User: What surface does this nanobody cover on its target, a HicB family protein from Cyanophyceae?

Target: MLTYKGYTGNIEIDLDTGILFGRVLDIKDVITFQGQTVEEARQEFYNSIDDYLEFCEELGETPEQPLADQLTFQKTP

Starting nanobody: QVQLQESGGGLVQAGGSLRLSCAASGHSISRLNVGWFRQAPGKEREFVGAILWIGTFTSYADSVKDRFTISRDNAKNTVYLEMNNLKPEDTAVYYCAANEGFSFVLRFPSAYDYWGQGTQVTVSS

In silico complex, binder last:
């Protein structure tokens, strides 16, 4: 289980390619990442979250927080 | 250099169906994440749905879920958007877009590196 800036992510293995891939958990937006090693996949998990936060800022949107924080306010595109 | 070309747009009555095509050249779609966006006059470009190459995953905006289906045909290097039960609010220019990176946020136009020119879909009441 990966963690970064309050987000969590999983890692799975694509058996056909051997590539590690995953998603950020417990949010509605779909944020994905991949790598050929655990360390590369972890770095791309970090990159995907940093990108998400930057995109939200560019559009003036509040980044979605994991479910515990979302129960008070709902904001979806 | 990846090039994308949409086709299949047109005029359809409410309740009808259309299938859009996004033909790619310069890259195999078997390794591309492909998204569909739409833009109605005077509105911001809106995420419709996407298909990821890894994990065989699709995701859709709530407004089109259960009515729209994204699929791909690797032999034709083409991604499809099948639109059923169309409504006047589905009227827009539809764009396909692609990403080949290792990190990807599906809903945001800034996440996509390549864009098609768009195809008009008009749904009459």
């Amino acid at each position: 289980m990966l963690t970064y800036k309050g987000y969590t992510g999983n890692i799975e293995i694509d058996l056909d390619t051997g590539i590690l891939f995953g998603r950020v958990l417990d949010i509605k937006d779909v944020i994905t990442f991949q790598g050929q090693t655990v360390e590369e996949a972890r770095q791309e998990f970090y990159n995907s979250i940093d990108d998400y936060l930057e995109f939200c800022e560019e559009l003036g949107e509040t980044p979605e927080q994991p479910l515990a924080d979302q129960l008070t306010f709902q904001k979806t595109p | 250099q990846v090039q994308l070309q949409e086709s299949g747009g047109g005029l359809v009555q409410a309740g009808g169906s259309l299938r859009l095509s996004c033909a790619a050249s310069g890259h195999s779609i078997s390794r591309l994440n492909v998204g569909w966006f739409r833009q109605a006059p005077g509105k911001e470009r809106e995420f419709v749905g996407a298909i990821l190459w890894i994990g065989t995953f699709t995701s859709y905006a709530d407004s089109v879920k259960d009515r729209f289906t994204i699929s791909r045909d690797n032999a034709k290097n083409t991604v499809y958007l099948e639109m059923n039960n169309l409504k006047p609010e589905d009227t827009a220019v539809y764009y396909c877009a692609a990403n080949e990176g290792f990190s990807f946020v599906l809903r945001f136009p800034s996440a996509y590196d390549y864009w098609g020119q768009g195809t008009q879909v008009t749904v009459s009441s």

Expert: CDR3 runs along a target strand and across the neighbouring helical surface, while CDR2 covers nearby strands. Every structure and outcome here is computed, and none rests on a binding measurement.

Names such as T32 denote target residues. Binder residues go by position, numbered sequentially rather than by an antibody scheme. Each mutant is built on and compared with the reference, the best design so far.

User: Is it bad news for binding to mutate F to I at position 57, V to L at 105 and L to P at 106?

Expert: No, good news: predicted binding rises, and this becomes the reference. Leucine keeps valine's contacts with I31, Y52 and F55 and also reaches S48 and D51, plausibly filling the space better. Proline stays against V30 but loses the backbone hydrogen bond, and position 57 now only grazes the target. No single mutation can take the credit.

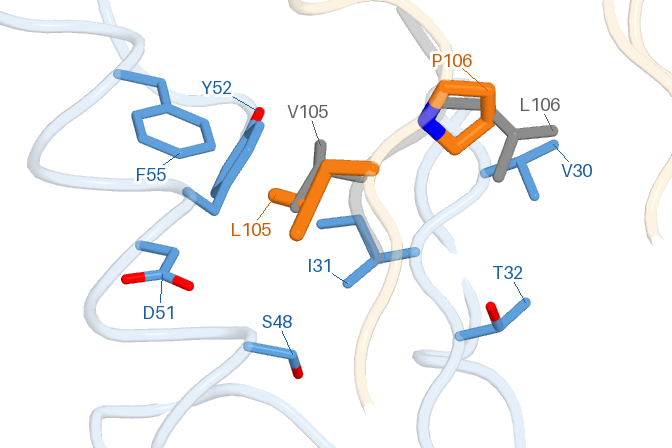
V to L at 105 and L to P at 106 near target V30, I31, Y52 and F55, with old side chains gray, new ones orange and target residues blue. The close-ups each come from a single predicted structure, whose polar contacts are dashed; only those that persist from model to model count as bonds in the text.

User: Tell me whether I to K at position 54, L to T at 105 and F to Y at 108 leave binding better or worse.

Expert: Far worse, by prediction. Lysine gains a salt bridge with D14 but leaves I19, threonine keeps only F55, and tyrosine hydrogen-bonds to E61 but leaves C56. The polar gains apparently cannot repay the lost hydrophobic packing.

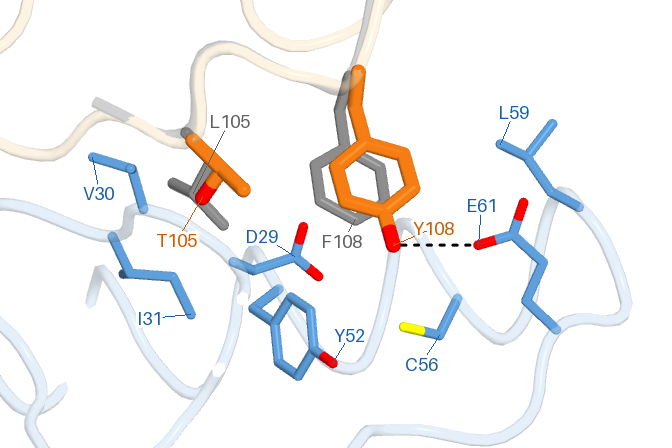
F to Y at 108 and L to T at 105, with target I31, Y52, C56 and E61.

User: How would you describe the impact of W to K at position 53, L to P at 105 and S to R at 110?

Expert: Strongly negative, most likely. No reliable binding pose emerges, so there are no new contacts to read. Losing tryptophan's contact with I19 or leucine's fit against the helix could be responsible.

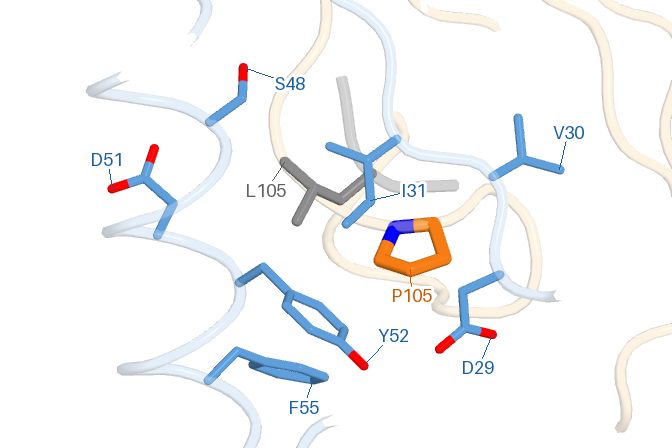
L to P at 105, with target I31, Y52 and F55.

User: Are L to H at position 105 and R to F at 107 bad news?

Expert: Yes, predicted binding suffers badly, and the pose is again uncertain. Histidine brings polarity to a largely hydrophobic site, and phenylalanine cannot replace arginine's salt bridges with D29 and E61. Either could matter.

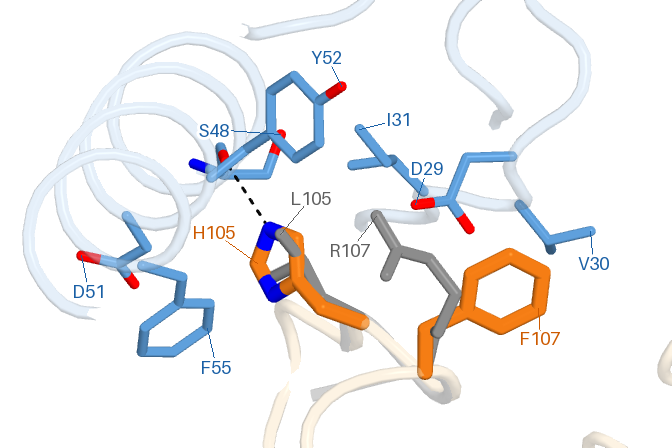
L to H at 105 and R to F at 107, with target D29, I31, Y52 and F55.

User: Is binding better or worse with F to L at position 104 and F to V at 108?

Expert: Much worse, as modelled. Position 104 still pairs with the backbone of T32, but valine at 108 keeps F55 while losing Y52, C56 and L59. It seems too small for that patch.

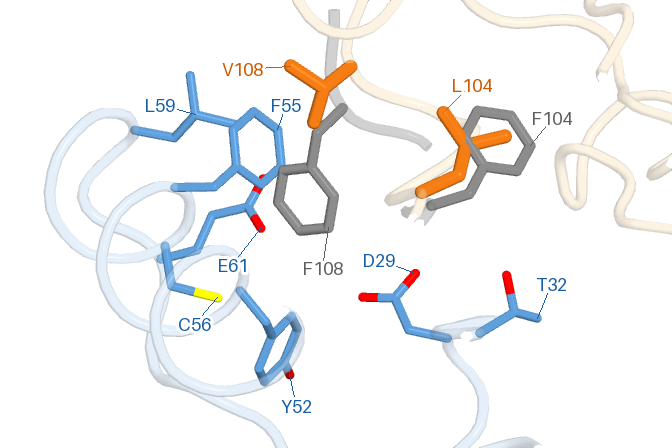
F to V at 108 and F to L at 104, with target T32, Y52, F55, C56 and L59.

User: What is the impact of F to Y at both positions 102 and 104?

Expert: Negligible, most likely, so the reference stays. The backbone hydrogen bonds to Q34 and T32 persist, and tyrosine at 102 also touches E40. Both sites appear to have room for a hydroxyl.

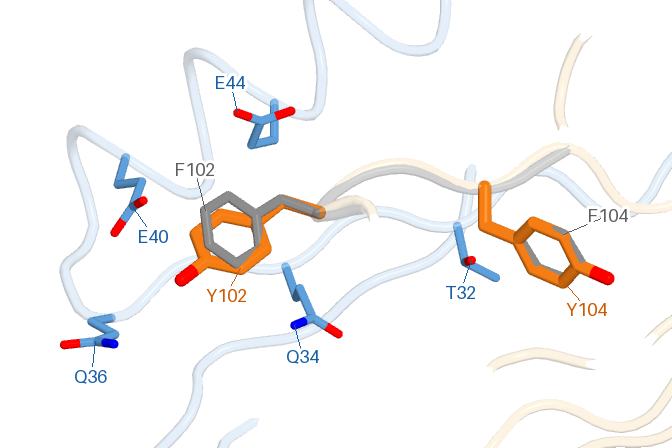
F to Y at 102 and 104, with target T32, Q34, E40 and E44.

User: Do S to K at position 103 and S to R at 110 spell trouble?

Expert: No, predicted binding improves, making this the reference. Lysine gives up serine's contact with F33 but reaches N47 and forms a salt bridge with D51. Arginine replaces a hydrogen bond to E58 with salt bridges to E54 and E58. Long, positive side chains plausibly suit this acidic helix.

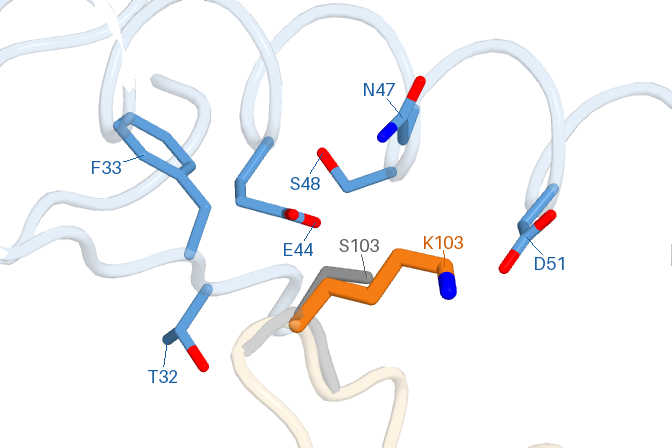
S to K at 103, with target N47, S48 and D51.

User: Better or worse with L to S at position 52, I to H at 54 and R to V at 107?

Expert: Far worse in the prediction, with no dependable pose. The original residues touch T32, cover I19 and F21, and pair with D29 and E61, respectively. The replacements may undermine both loops at once.

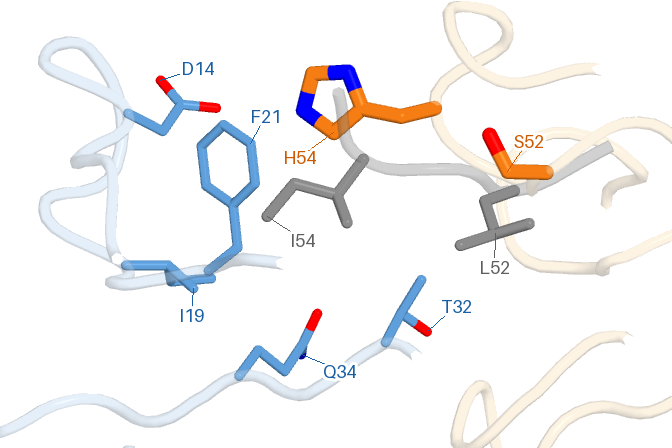
I to H at 54 and L to S at 52, with target I19, F21 and T32.

User: How would you rate I to L at position 54, K to S at 103 and R to S at 110?

Expert: Negative, most likely. Leucine keeps isoleucine's contacts and adds Q34, while the serines give up the salt bridges to D51, E54 and E58. That lost charge pairing is the likelier cause.

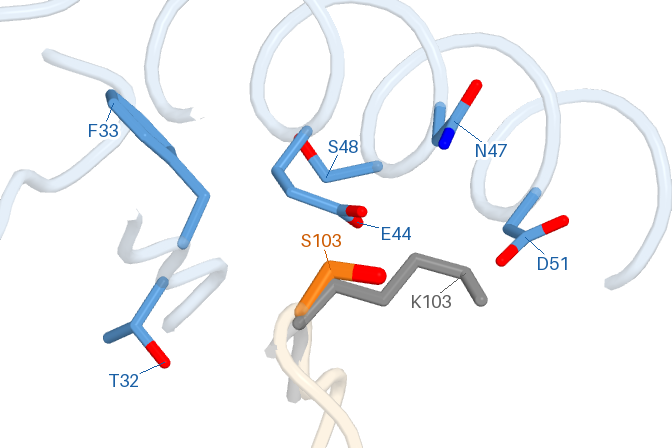
K to S at 103, with target F33, S48 and D51.

User: Is it bad news to mutate F to K at position 102, K to S at 103 and L to P at 105?

Expert: Yes, predicted binding drops sharply. Position 102 loses its backbone bond to Q34, serine loses the D51 salt bridge, and proline leaves I31 and D51. Despite the nearby E40 and E44, the new lysine finds no acidic partner.

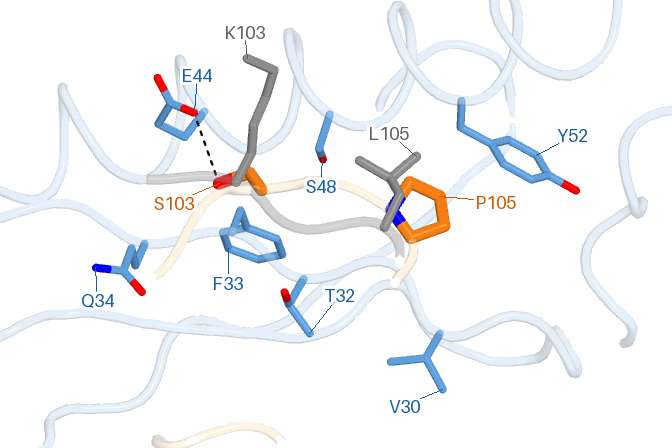
K to S at 103 and L to P at 105, with target Q34, S48 and Y52.

User: Do S to T at position 28, L to V at 52 and F to L at 102 leave binding better or worse?

Expert: Better, by prediction, and this becomes the reference. The contacts don't explain why: position 28 still has no steady partner, valine keeps T32, and leucine keeps Q34, E40 and E44.

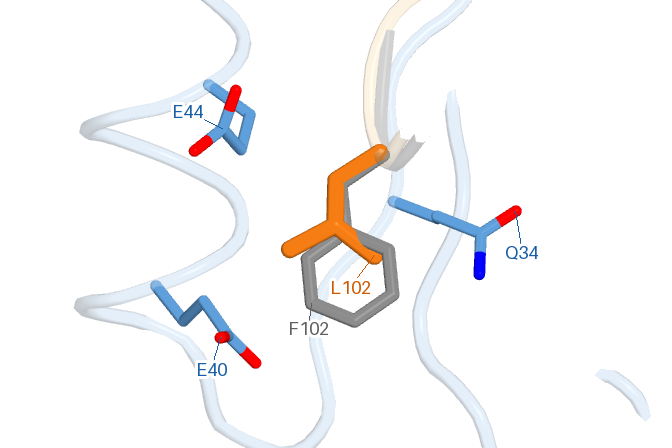
F to L at 102, with target Q34, E40 and E44.

User: What is the impact of K to V at position 103 and R to E at 107?

Expert: Very negative, most likely. The salt bridges to D51, D29 and E61 vanish, and glutamate, probably repelled by these acids, makes no lasting contact. The pose shifts, bringing valine against I31 and Y52 and pulling position 53 off T17 and I19.

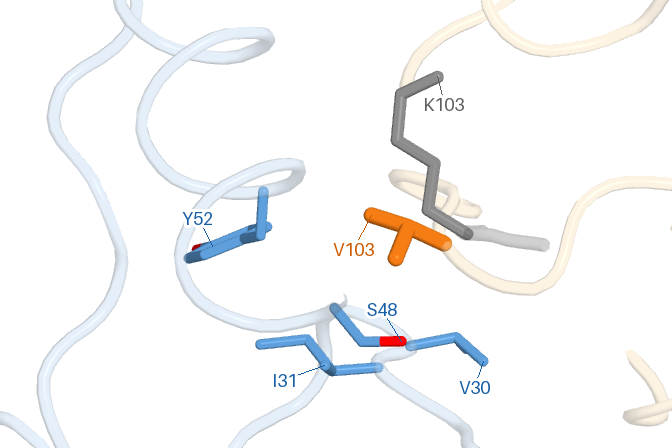
K to V at 103, with the old binder laid onto the new pose near target I31, S48 and Y52.

User: Does binding suffer with K to Y at position 103, F to M at 104 and F to K at 108?

Expert: Yes, it is predicted to weaken. Tyrosine swaps the D51 salt bridge for a hydrogen bond, and methionine keeps the T32 backbone pairing. Lysine at 108 takes over D51 but abandons Y52, C56 and L59, probably a poor trade.

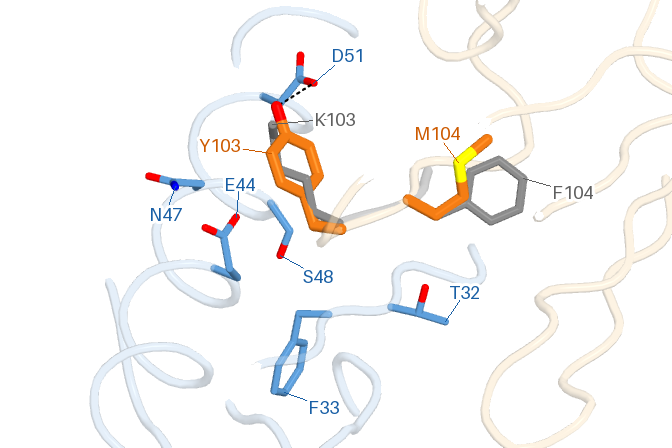
K to Y at 103 and F to M at 104, with target T32, E44 and D51.

User: Better or worse with I to G at position 54, F to D at 104 and P to L at 106?

Expert: Far worse, as computed. Glycine has no side chain to cover D14, I19 and F21. Aspartate keeps the T32 pairing but adds negative charge near an acidic surface, which may also hurt. Leucine still touches V30.

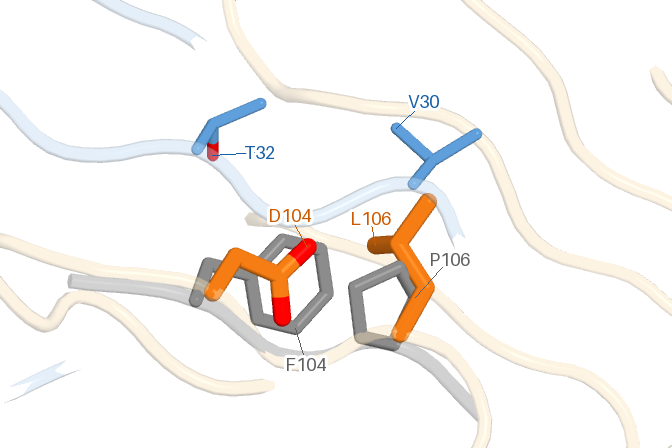
F to D at 104 and P to L at 106, with target V30 and T32.

User: How would you describe the effect of L to F at position 102 and R to H at 107?

Expert: Negative, most likely. Phenylalanine keeps Q34 and E44 but loses E40. Histidine, shorter than arginine and mostly uncharged, only brushes D29, and the lost salt bridges to D29 and E61 probably contribute.

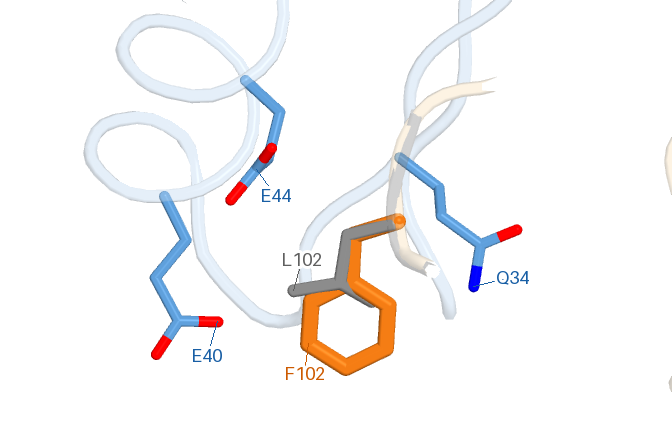
L to F at 102, with target Q34, E40 and E44.

User: Are I to F at position 54, L to I at 105 and F to Y at 108 bad news?

Expert: Yes, predicted binding falls. Phenylalanine trades D14 and I19 for T32, isoleucine loses S48, and tyrosine bonds to E61 but leaves Y52 and C56. Shape seems to matter here as well as hydrophobicity.

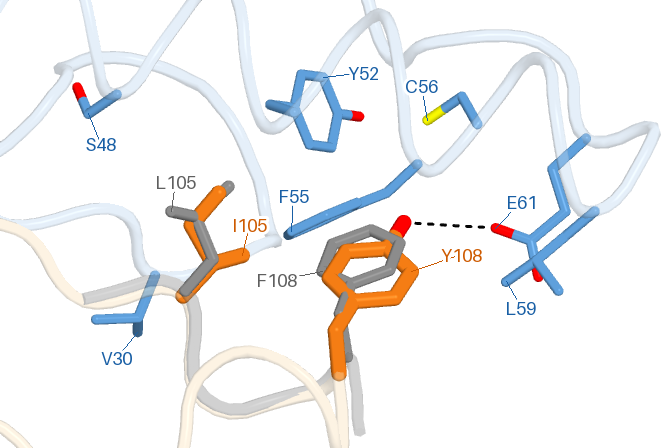
L to I at 105 and F to Y at 108, with target S48, Y52, C56 and E61.

User: Do F to Y at position 104 and R to M at 110 leave binding better or worse?

Expert: Neither; predicted binding looks about equal, and the reference stays. Tyrosine preserves the T32 pairing. Methionine loses the salt bridges to E54 and E58 but lies against F55 and L59, so hydrophobic contact may substitute for charge here.

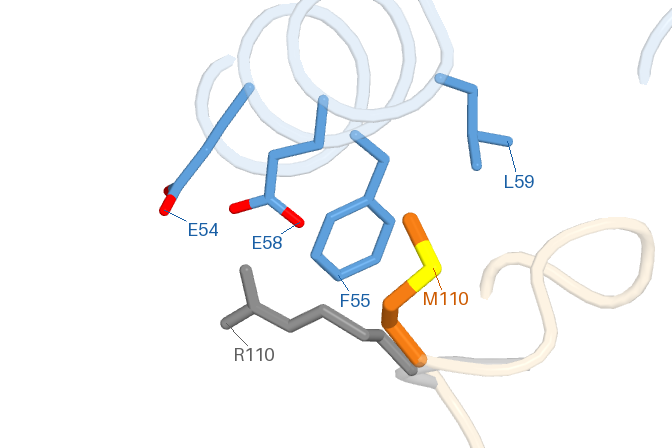
R to M at 110, with target E54, F55, E58 and L59.

User: What is the impact of W to H at position 53, L to H at 102 and R to Y at 110?

Expert: Negative, most likely. Histidine at 53 trades T17 and I19 for a hydrogen bond to Q34, and histidine at 102 hydrogen-bonds to E40. Tyrosine touches the same residues as methionine does at 110, which casts suspicion on the histidines, though neither is tested alone.

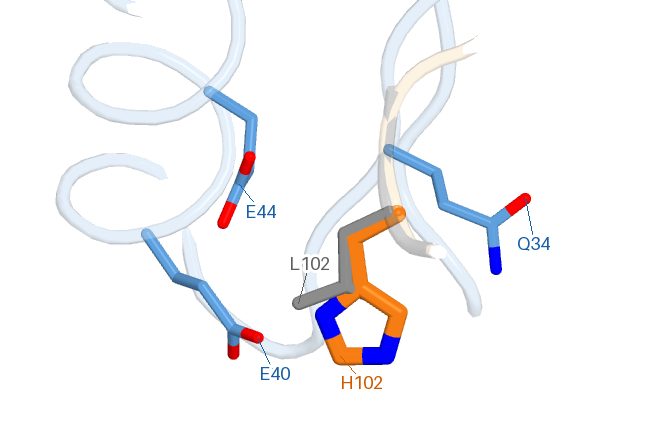
L to H at 102, with target Q34, E40 and E44.

User: Which design comes out best, and what does this target want?

Expert: The best carries T at 28, V at 52, I at 57, L at 102, K at 103, L at 105, P at 106 and R at 110. It is predicted to bind far better than the start, with a confidently modelled interface.

Final nanobody: QVQLQESGGGLVQAGGSLRLSCAASGHTISRLNVGWFRQAPGKEREFVGAIVWIGTITSYADSVKDRFTISRDNAKNTVYLEMNNLKPEDTAVYYCAANEGLKFLPRFPRAYDYWGQGTQVTVSS

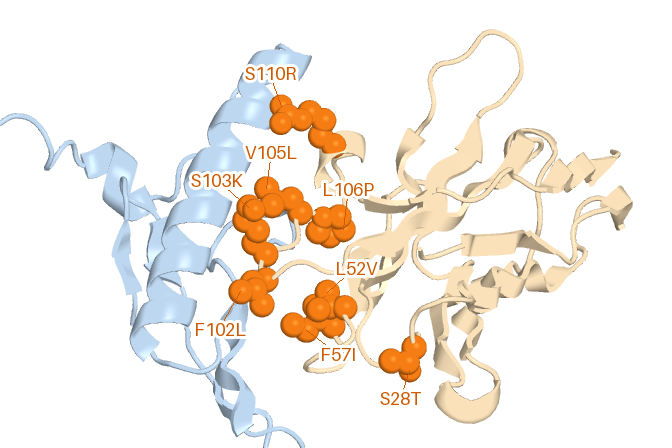
The whole final complex, target pale blue and binder pale orange, with side chains that differ from the start as orange spheres.

The predictions favor a hydrophobic centre: leucine at 105 against I31, Y52 and F55, and phenylalanine at 108 against Y52, F55, C56 and L59. In CDR2, they favor tryptophan at 53 and isoleucine at 54 over the region around I19. Positions 102 and 104 pair with the backbone of Q34 and T32, with leucine or an aromatic such as tyrosine suiting 102, and phenylalanine or tyrosine suiting 104.

Around that centre they favor positive charge: lysine at 103 for D51, and arginine at 107 for D29 and E61. Position 110 accepts arginine or methionine.

Since the mutations come in groups, each preference is an inference. The predictions argue against small or polar residues at 54, 105 and 108, against removing or reversing the charge at 107, and against trading hydrophobic packing for an isolated polar bond.